Q: The target is a helix-turn-helix domain-containing protein from Hafnia alvei, with this sequence: MHSKNELIVGILHWIDENIEKRLKIKDVARKSGYSSRYFQRLFLENTGKTIAAHVREKKIELAAMDLEDANNTICDIAIKYGYDSQQTFNRAFIRRFHITPGKWRKNLTINKP

The starting antibody Fv, numbered sequentially along each chain, is: VH: QVQLQQSGAELVRPGTSVKISCKASGYTFTLSFEGWVKQRPGHGLEWIGDILVADGDTNYNEKFKGKATLTADTSSSTAYMQLSSLTSEDSAVYFCATELKDNDYWGQGTTLTVSS VL: DIQMTQSSSSFSVSLGDRTTITCKASEDIKGVLAWFQQKPGNAPRLLISGASSLATGVPSRFSGSGSGKDYTLSITSLQTEDVATYYCQQLFSDTYTFGGGTKLEIK

Structure prediction before any mutation:
Amino acid sequence: MHSKNELIVGILHWIDENIEKRLKIKDVARKSGYSSRYFQRLFLENTGKTIAAHVREKKIELAAMDLEDANNTICDIAIKYGYDSQQTFNRAFIRRFHITPGKWRKNLTINKP
Amino acid sequence: QVQLQQSGAELVRPGTSVKISCKASGYTFTLSFEGWVKQRPGHGLEWIGDILVADGDTNYNEKFKGKATLTADTSSSTAYMQLSSLTSEDSAVYFCATELKDNDYWGQGTTLTVSS
Amino acid sequence: DIQMTQSSSSFSVSLGDRTTITCKASEDIKGVLAWFQQKPGNAPRLLISGASSLATGVPSRFSGSGSGKDYTLSITSLQTEDVATYYCQQLFSDTYTFGGGTKLEIK
């Protein structure tokens, strides 16, 4: 018998392993063995975030790390994480970090010793 | 103290629409599902649907698709249910409800009367 | 949809007696079931979640049990305040369905 906490931890690991794929809420819920709506409730209760918010936050954090590599174009990063356009990605990035991806990258190079 | 306060009783004509409100207080509205339940006089409880407030994601009982539309306004902590194309079968008491931790909370109910 | 059947629509029981109310699901709902109490003119009140977990503030004379398709609400030492209609609800599927209700009356 698995605790609901162990289930949530396992699903969080599975999301991390599949973050660069197209994740649908149905696919995450199917992995749990529960209905989509019941698992959404369970996830929210145990993590304090919706599944969609968790995936969105994880993707933008990984994108910021990918900006550290100058060989990754901003357009390629947007495609990697499933954004419809660079403009959509830039808007999401600014919402999270309050500056553009380009300025974020520039600040990384300025702060290098 | 968690509270769900619903809008008052409605008397409406067939074929019209009505929008019932459910104002939440005492909890984090964006971290909740707000559900809606129908009860006709002398009948049992019927689940209509719910909304995951943070995402605006709705889930409907198939019987109520096209009849009910659920929305939420996070700035006012208020959930809404719109019922369309009203008939006498829509005359009922409607409840909003949420389940938090180890308990539930319900609004006081809104009586809808659809008169011929 | 998963149908929830409460076979008895009403009971008349004596004060102090033990009574049970049954609920049968049309398919396995894996214990994802709640019991509610409703008195006339009031909203329902949660008694039991997860088939057996007593909600905060509910007297210990209420208990729930069951698994798979078959679930039971038990009330020991029946009190006058327990006169109400009792509903089960499954929350396992995407369409949460209620049982038809069981009205409890005292002789």

A: Every structure and every effect on binding here is a computer prediction rather than a measurement.

Q: The first round makes light K30R and L91G. K30, in CDR-L1, has no stable target contact, and L91, in CDR-L3, grazes target Y38. Which way does predicted affinity move?

A: Upward, making this the best design so far. Light R30 hydrogen-bonds to the backbone of target G33 and lies against target Y34, while G91 still grazes target Y38. Heavy L31 now meets target L44, and heavy E99 forms a salt bridge with target R41. Arginine's flat, hydrogen-donating tip plausibly suits this loop, though either mutation could be responsible.

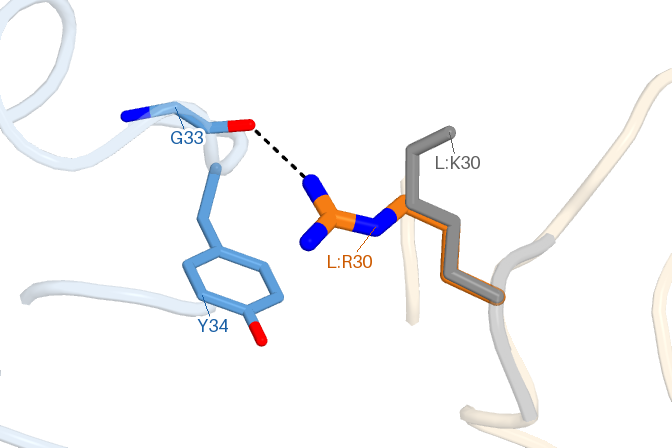
Light K30R beside target G33 and Y34, with the old side chain gray, the new one orange and target residues blue. Each close-up shows one of several predicted models, with close polar atoms joined by dashes; the discussion ignores those that don't recur across predictions.

Q: Light D94, in CDR-L3, hydrogen-bonds to the backbone of target S36 and R37. Verdict on D94Y?

A: Strongly detrimental in the prediction, with no reliable binding pose. Aspartate is well suited to accepting hydrogen bonds from exposed backbone NH groups at the start of a helix, and a bulky, neutral tyrosine probably cannot take over.

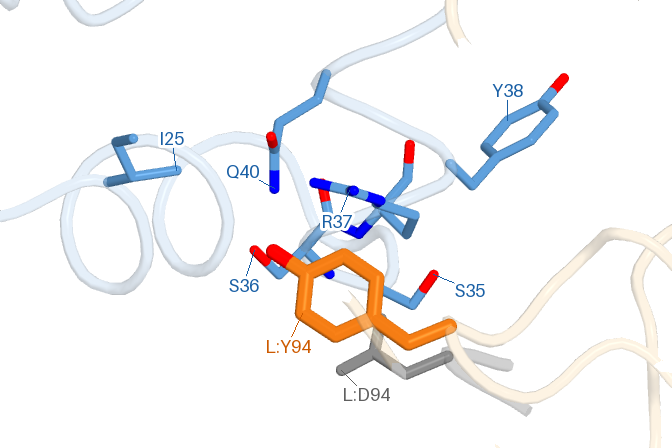
Light D94Y, overlaid on the earlier pose, with target S35, S36 and R37.

Q: Heavy F33, in CDR-H1, rests against target R37, Q40, R41 and L44, and heavy L52, in CDR-H2, against target T50. True or false: F33R with L52F is predicted to bind less tightly than the best design so far.

A: True, far less tightly, and no dependable pose emerges. Another positive charge beside the target's arginines is a likely problem, but the larger residue at heavy 52 may also interfere.

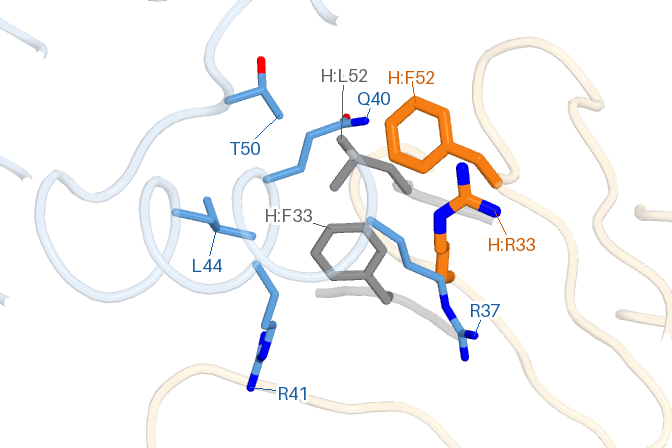
Heavy F33R and L52F with target R37, Q40, R41, L44 and T50.

Q: In CDR-L3, light F92 contacts target Y34 and makes a backbone hydrogen bond to target S35, which light S93 brushes. Is F92L with S93Q favourable or unfavourable?

A: Very unfavourable, as modelled. Light L92 keeps the Y34 contact but loses the hydrogen bond, and Q93 only brushes S35. The pose shifts, separating heavy F33 from target L44 and breaking heavy D50's salt bridge to target R41 and heavy D57's backbone bond to target R37. This loop may help position the heavy chain too.

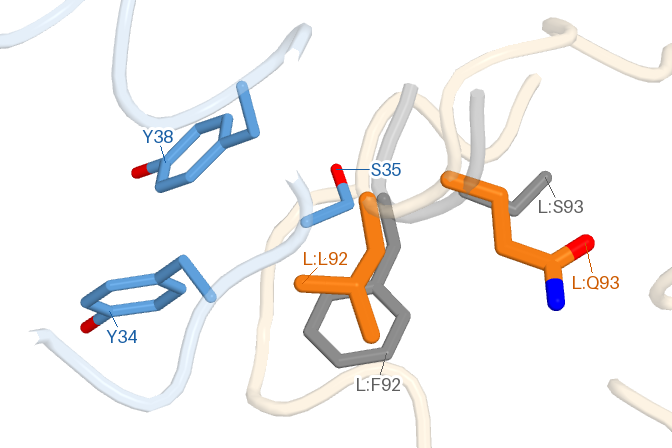
Light F92L and S93Q with target Y34, S35 and Y38.

Q: Next come heavy A54M, at a CDR-H2 position that skims target T50, and light F92W, replacing the ring against target Y34. Does the pair favour or disfavour binding?

A: It heavily disfavours predicted binding, and the complex cannot be modelled with confidence. Both side chains grow, so crowding at either site is possible.

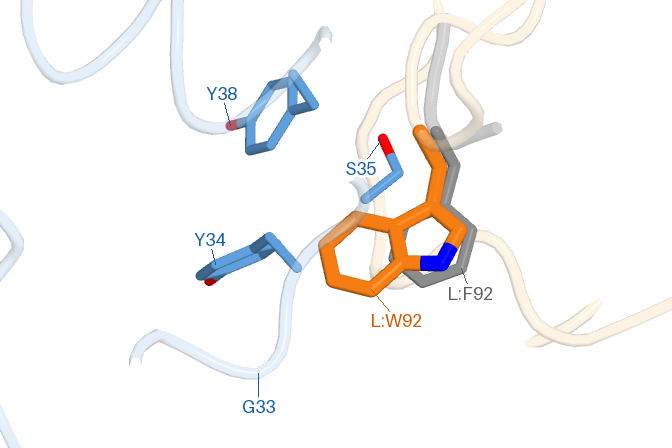
Light F92W, overlaid on the earlier pose, near target Y34, S35 and Y38.

Q: Light D94G replaces the aspartate holding the backbone of target S36 and R37, and light Y96R replaces a CDR-L3 tyrosine that hydrogen-bonds to target R41. Where does affinity go?

A: Downward, by the prediction, and the antibody sits differently. Light G94 grazes target R96, while light R96 hydrogen-bonds to the backbone of target I94 and R95, and both bonds to and leans on target H98. Losing an acid and adding a base probably makes the original arginine-rich site less attractive.

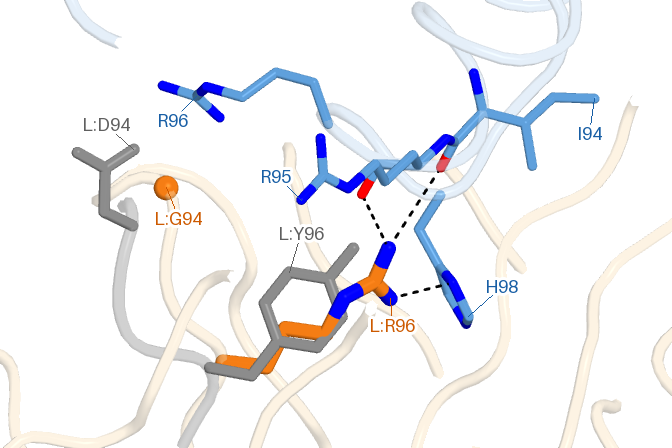
Light D94G and Y96R with target I94, R95, R96 and H98, the old binder overlaid on the new pose.

Q: In CDR-H2, heavy L52 lies against target T50 and heavy N59 against target R37. Verdict on L52N with N59D?

A: Predicted to be severely detrimental, with no trustworthy pose. An acid near target R37 sounds appealing, but heavy D50 and D57 already pair with it, so another may repel them. Asparagine at heavy 52 also gives up a hydrophobic surface. The two effects cannot be separated.

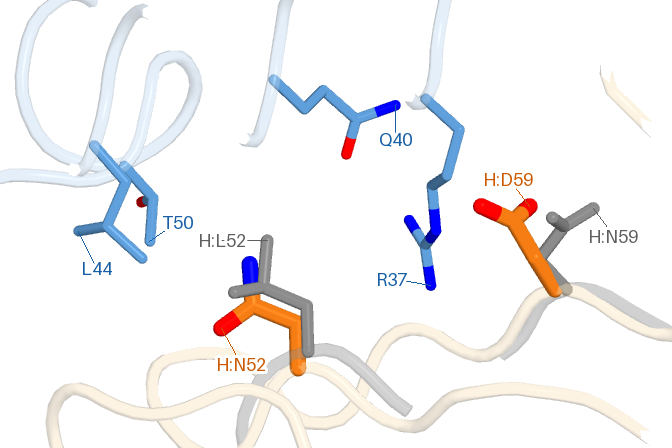
Heavy L52N and N59D, overlaid on the earlier pose, near target R37 and T50.

Q: Heavy I51, in CDR-H2, hardly reaches target R37, while heavy E99, in CDR-H3, touches and salt-bridges target R41. True or false: I51W with E99A should weaken binding.

A: True, the predicted loss is large. Heavy W51 makes no lasting target contact, and A99 only grazes R41. Heavy D50 also loses its bridge to R41, and heavy L31 leaves target L44. Stripping R41 of its acidic partners is a likely cause, though tryptophan could also distort the loop.

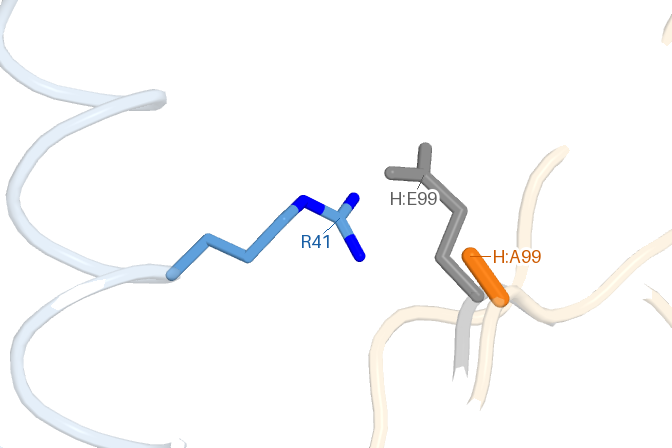
Heavy E99A beside target R41.

Q: Light S93 brushes target S35, and light Y96 hydrogen-bonds to target R41. Is S93Y with Y96Q favourable or unfavourable?

A: Unfavourable in the model. Light Y93 skims target S35 and R37, and Q96 rests on R37 instead of bonding to R41. Heavy L52 gains contact with target Q40, but heavy F33 loses target L44, heavy D50 its R41 bridge and heavy D57 its backbone bond to R37. The tyrosine at light 96 may help hold R41 in place, though it was not changed alone.

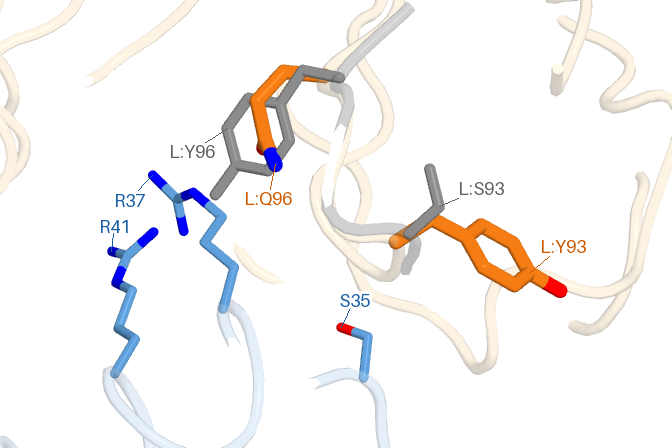
Light S93Y and Y96Q with target S35, R37 and R41.

Q: Light F92 again, with its target Y34 contact and backbone bond to target S35. Does F92I alone favour or disfavour binding?

A: It favours predicted binding and joins the best design so far. Light I92 keeps both interactions and also fits against target Y38. Its compact, early-branching shape may suit the space by these tyrosines. Leucine and tryptophan came with other mutations, so they offer no clean comparison.

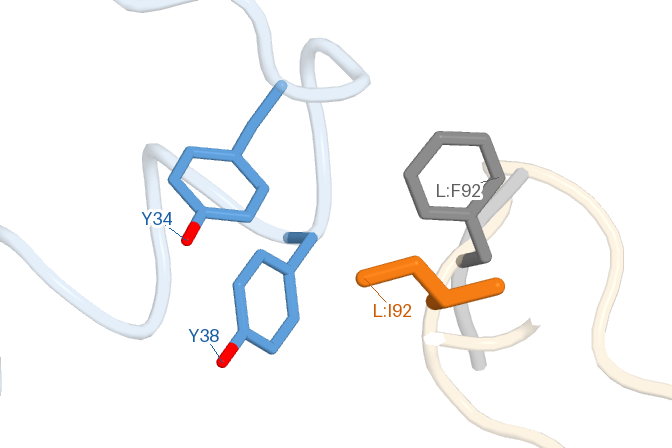
Light F92I with target Y34 and Y38.

Q: Light I29, in CDR-L1, has no persistent target contact. Which way does affinity move with I29V?

A: Nowhere; the prediction stays about level, and I29 is kept. Valine makes no stable contact either, so trimming a methyl group here seems to matter little.

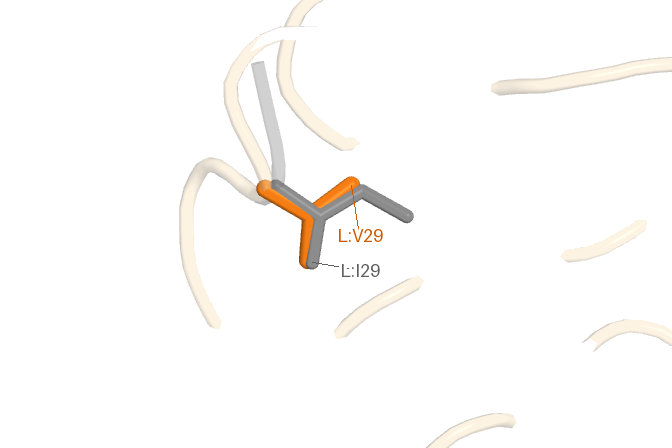
Light I29V, with no target residue close enough to draw.

Q: Light T95, in CDR-L3, also lacks a lasting target contact. Verdict on T95I?

A: Roughly neutral in the model, so T95 stays. Isoleucine does not engage the target either, despite sitting between residues that do, and it preserves threonine's branched shape.

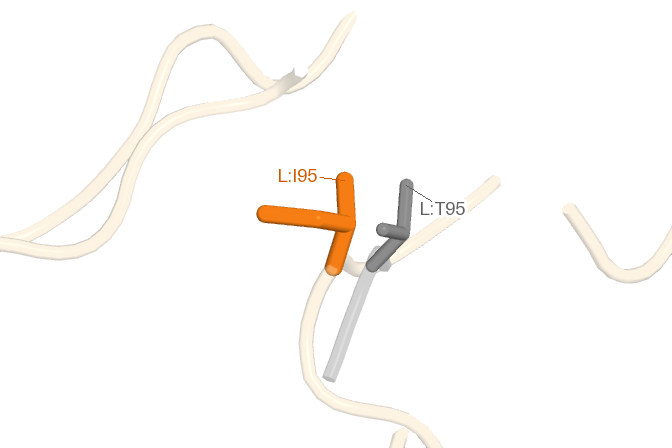
Light T95I, with no target residue near enough to show.

Q: Heavy F33 spans target R37, Q40, R41 and L44. True or false: F33M is expected to bind less tightly than the best design so far.

A: True, and by a wide margin. Heavy M33 reaches only R37 and R41. Light Y96 gains packing against R41, but heavy L31 loses target L44, and heavy E99 comes near the like-charged target E45. A flexible chain apparently cannot cover this helix face as a flat ring does.

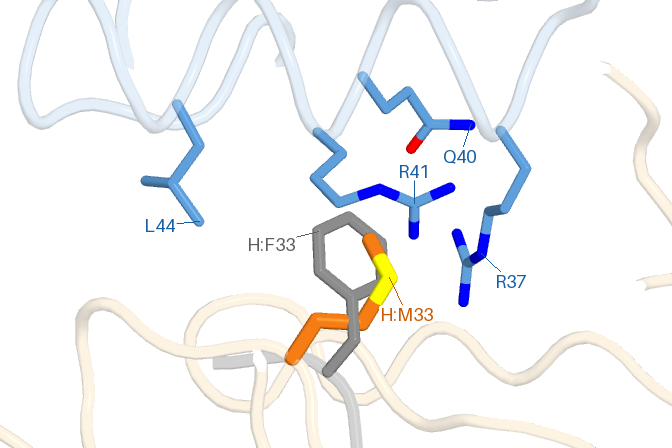
Heavy F33M with target R37, Q40, R41 and L44.

Q: Is light D94S, replacing the aspartate bonded to the backbone of target S36 and R37, favourable or unfavourable?

A: Highly unfavourable as computed, with no convincing pose. Serine is small and can hydrogen-bond, so bulk alone is unlikely to explain the tyrosine result. Every replacement here removes the carboxylate, suggesting that its charge and reach matter.

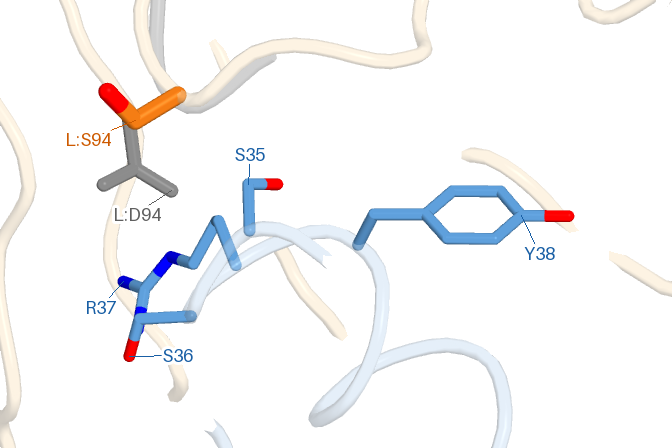
Light D94S, overlaid on the earlier pose, with target S35, S36, R37 and Y38.

Q: Heavy F33Y adds a hydroxyl to the ring on target R37, Q40, R41 and L44. Does that favour or disfavour binding?

A: It sharply disfavours modelled binding. The pose slides, leaving heavy Y33 on target S36, R37 and Q40. Heavy E99 and light Y96 pick up R37, but heavy L52 and D55 lose target T50, and heavy D57 loses its backbone bond to R37. The original site probably cannot accommodate the hydroxyl.

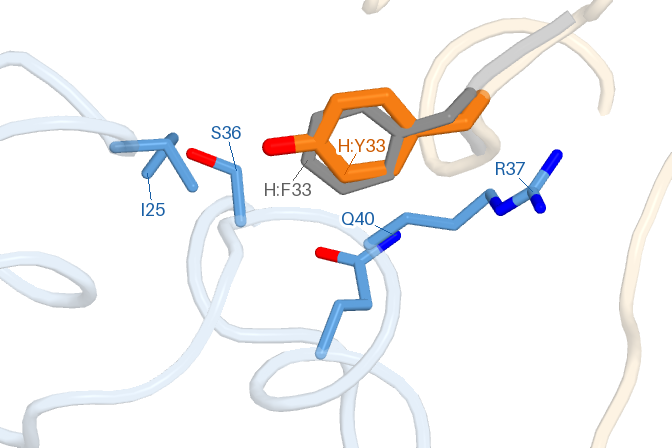
Heavy F33Y with target S36, R37 and Q40, the old binder overlaid on the new pose.

Q: Light R30 now hydrogen-bonds to target Y34 and lies against it. Where does affinity go with R30N?

A: Downward, according to the prediction. Asparagine scarcely meets Y34 and is probably too short. This supports a role for the arginine, without settling what light L91G contributed in the first round.

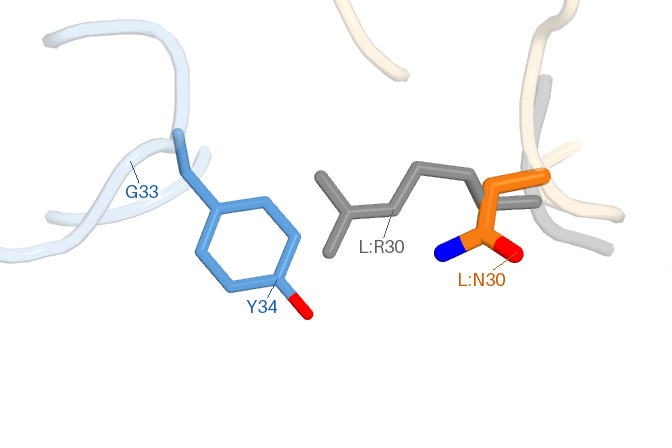
Light R30N near target G33 and Y34.

Q: Heavy T30, in CDR-H1, has no stable target contact, and heavy T58, in CDR-H2, grazes target R37. Verdict on T30R with T58P?

A: Beneficial in the prediction, and both are carried forward. Heavy R30 still has no stable contact and P58 still only grazes R37, so the contacts do not explain the gain. Proline might stiffen the stretch between heavy D57 and N59, but neither mutation is tested alone.

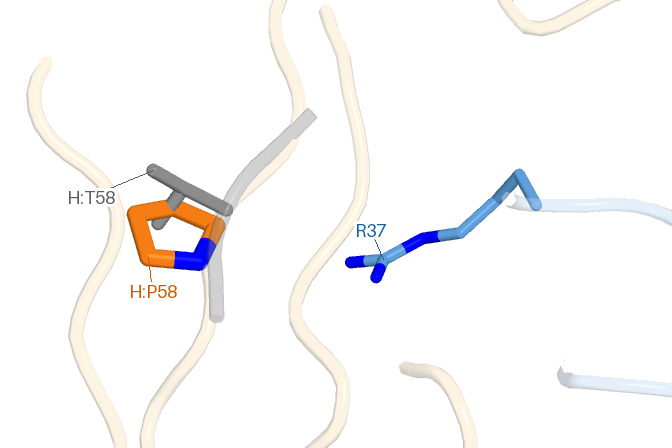
Heavy T58P near target R37.

Q: True or false: heavy F33T, replacing the ring across target R37, Q40, R41 and L44, should bind less tightly than the best design so far.

A: True; predicted binding falls steeply, and no credible pose is found. Threonine is probably too small and polar to cover that surface, so F33 stays.

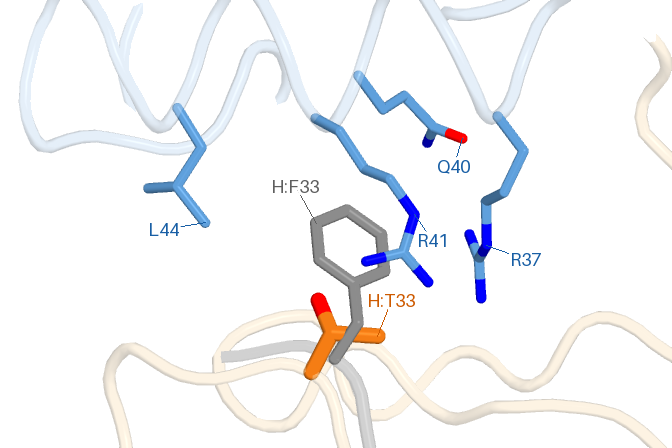
Heavy F33T, overlaid on the earlier pose, with target R37, Q40, R41 and L44.

Q: Which design is best overall?

A: The one carrying light K30R, L91G and F92I with heavy T30R and T58P. Its interface is confidently modelled, and it is predicted to bind far better than the start. Its sequence is: VH: QVQLQQSGAELVRPGTSVKISCKASGYTFRLSFEGWVKQRPGHGLEWIGDILVADGDPNYNEKFKGKATLTADTSSSTAYMQLSSLTSEDSAVYFCATELKDNDYWGQGTTLTVSS VL: DIQMTQSSSSFSVSLGDRTTITCKASEDIRGVLAWFQQKPGNAPRLLISGASSLATGVPSRFSGSGSGKDYTLSITSLQTEDVATYYCQQGISDTYTFGGGTKLEIK

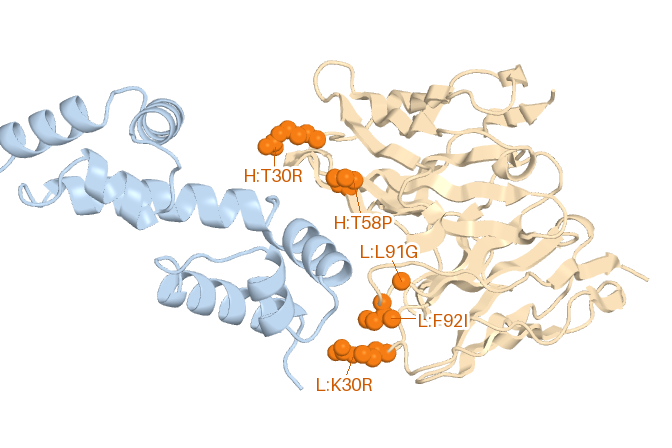
The whole final complex, with the target pale blue, the binder pale orange and side chains that differ from the start as orange spheres.

Q: What does this target want from a binder?

A: The predictions favour phenylalanine at heavy 33, lying across target R37, Q40, R41 and L44, and aspartate at light 94, hydrogen-bonding to target S35 and the backbone of S36 and R37. Around these, they favour acids at heavy 50, 57 and 99 to pair with the target's arginines, and tyrosine at light 96 to bond to target R41, though those preferences rest on contacts and paired mutations.

At one edge, target Y34 and Y38 suit a long arginine at light 30 and a compact, hydrophobic isoleucine at light 92. At the other, heavy L31 covers target L44, while heavy L52 and D55 hold target T50.

The predictions argue against replacing heavy F33 or light D94, even with similar residues, and against shortening light R30. More tentatively, they discourage positive charge facing target R37 and R41, or an extra acid where R37 already has partners.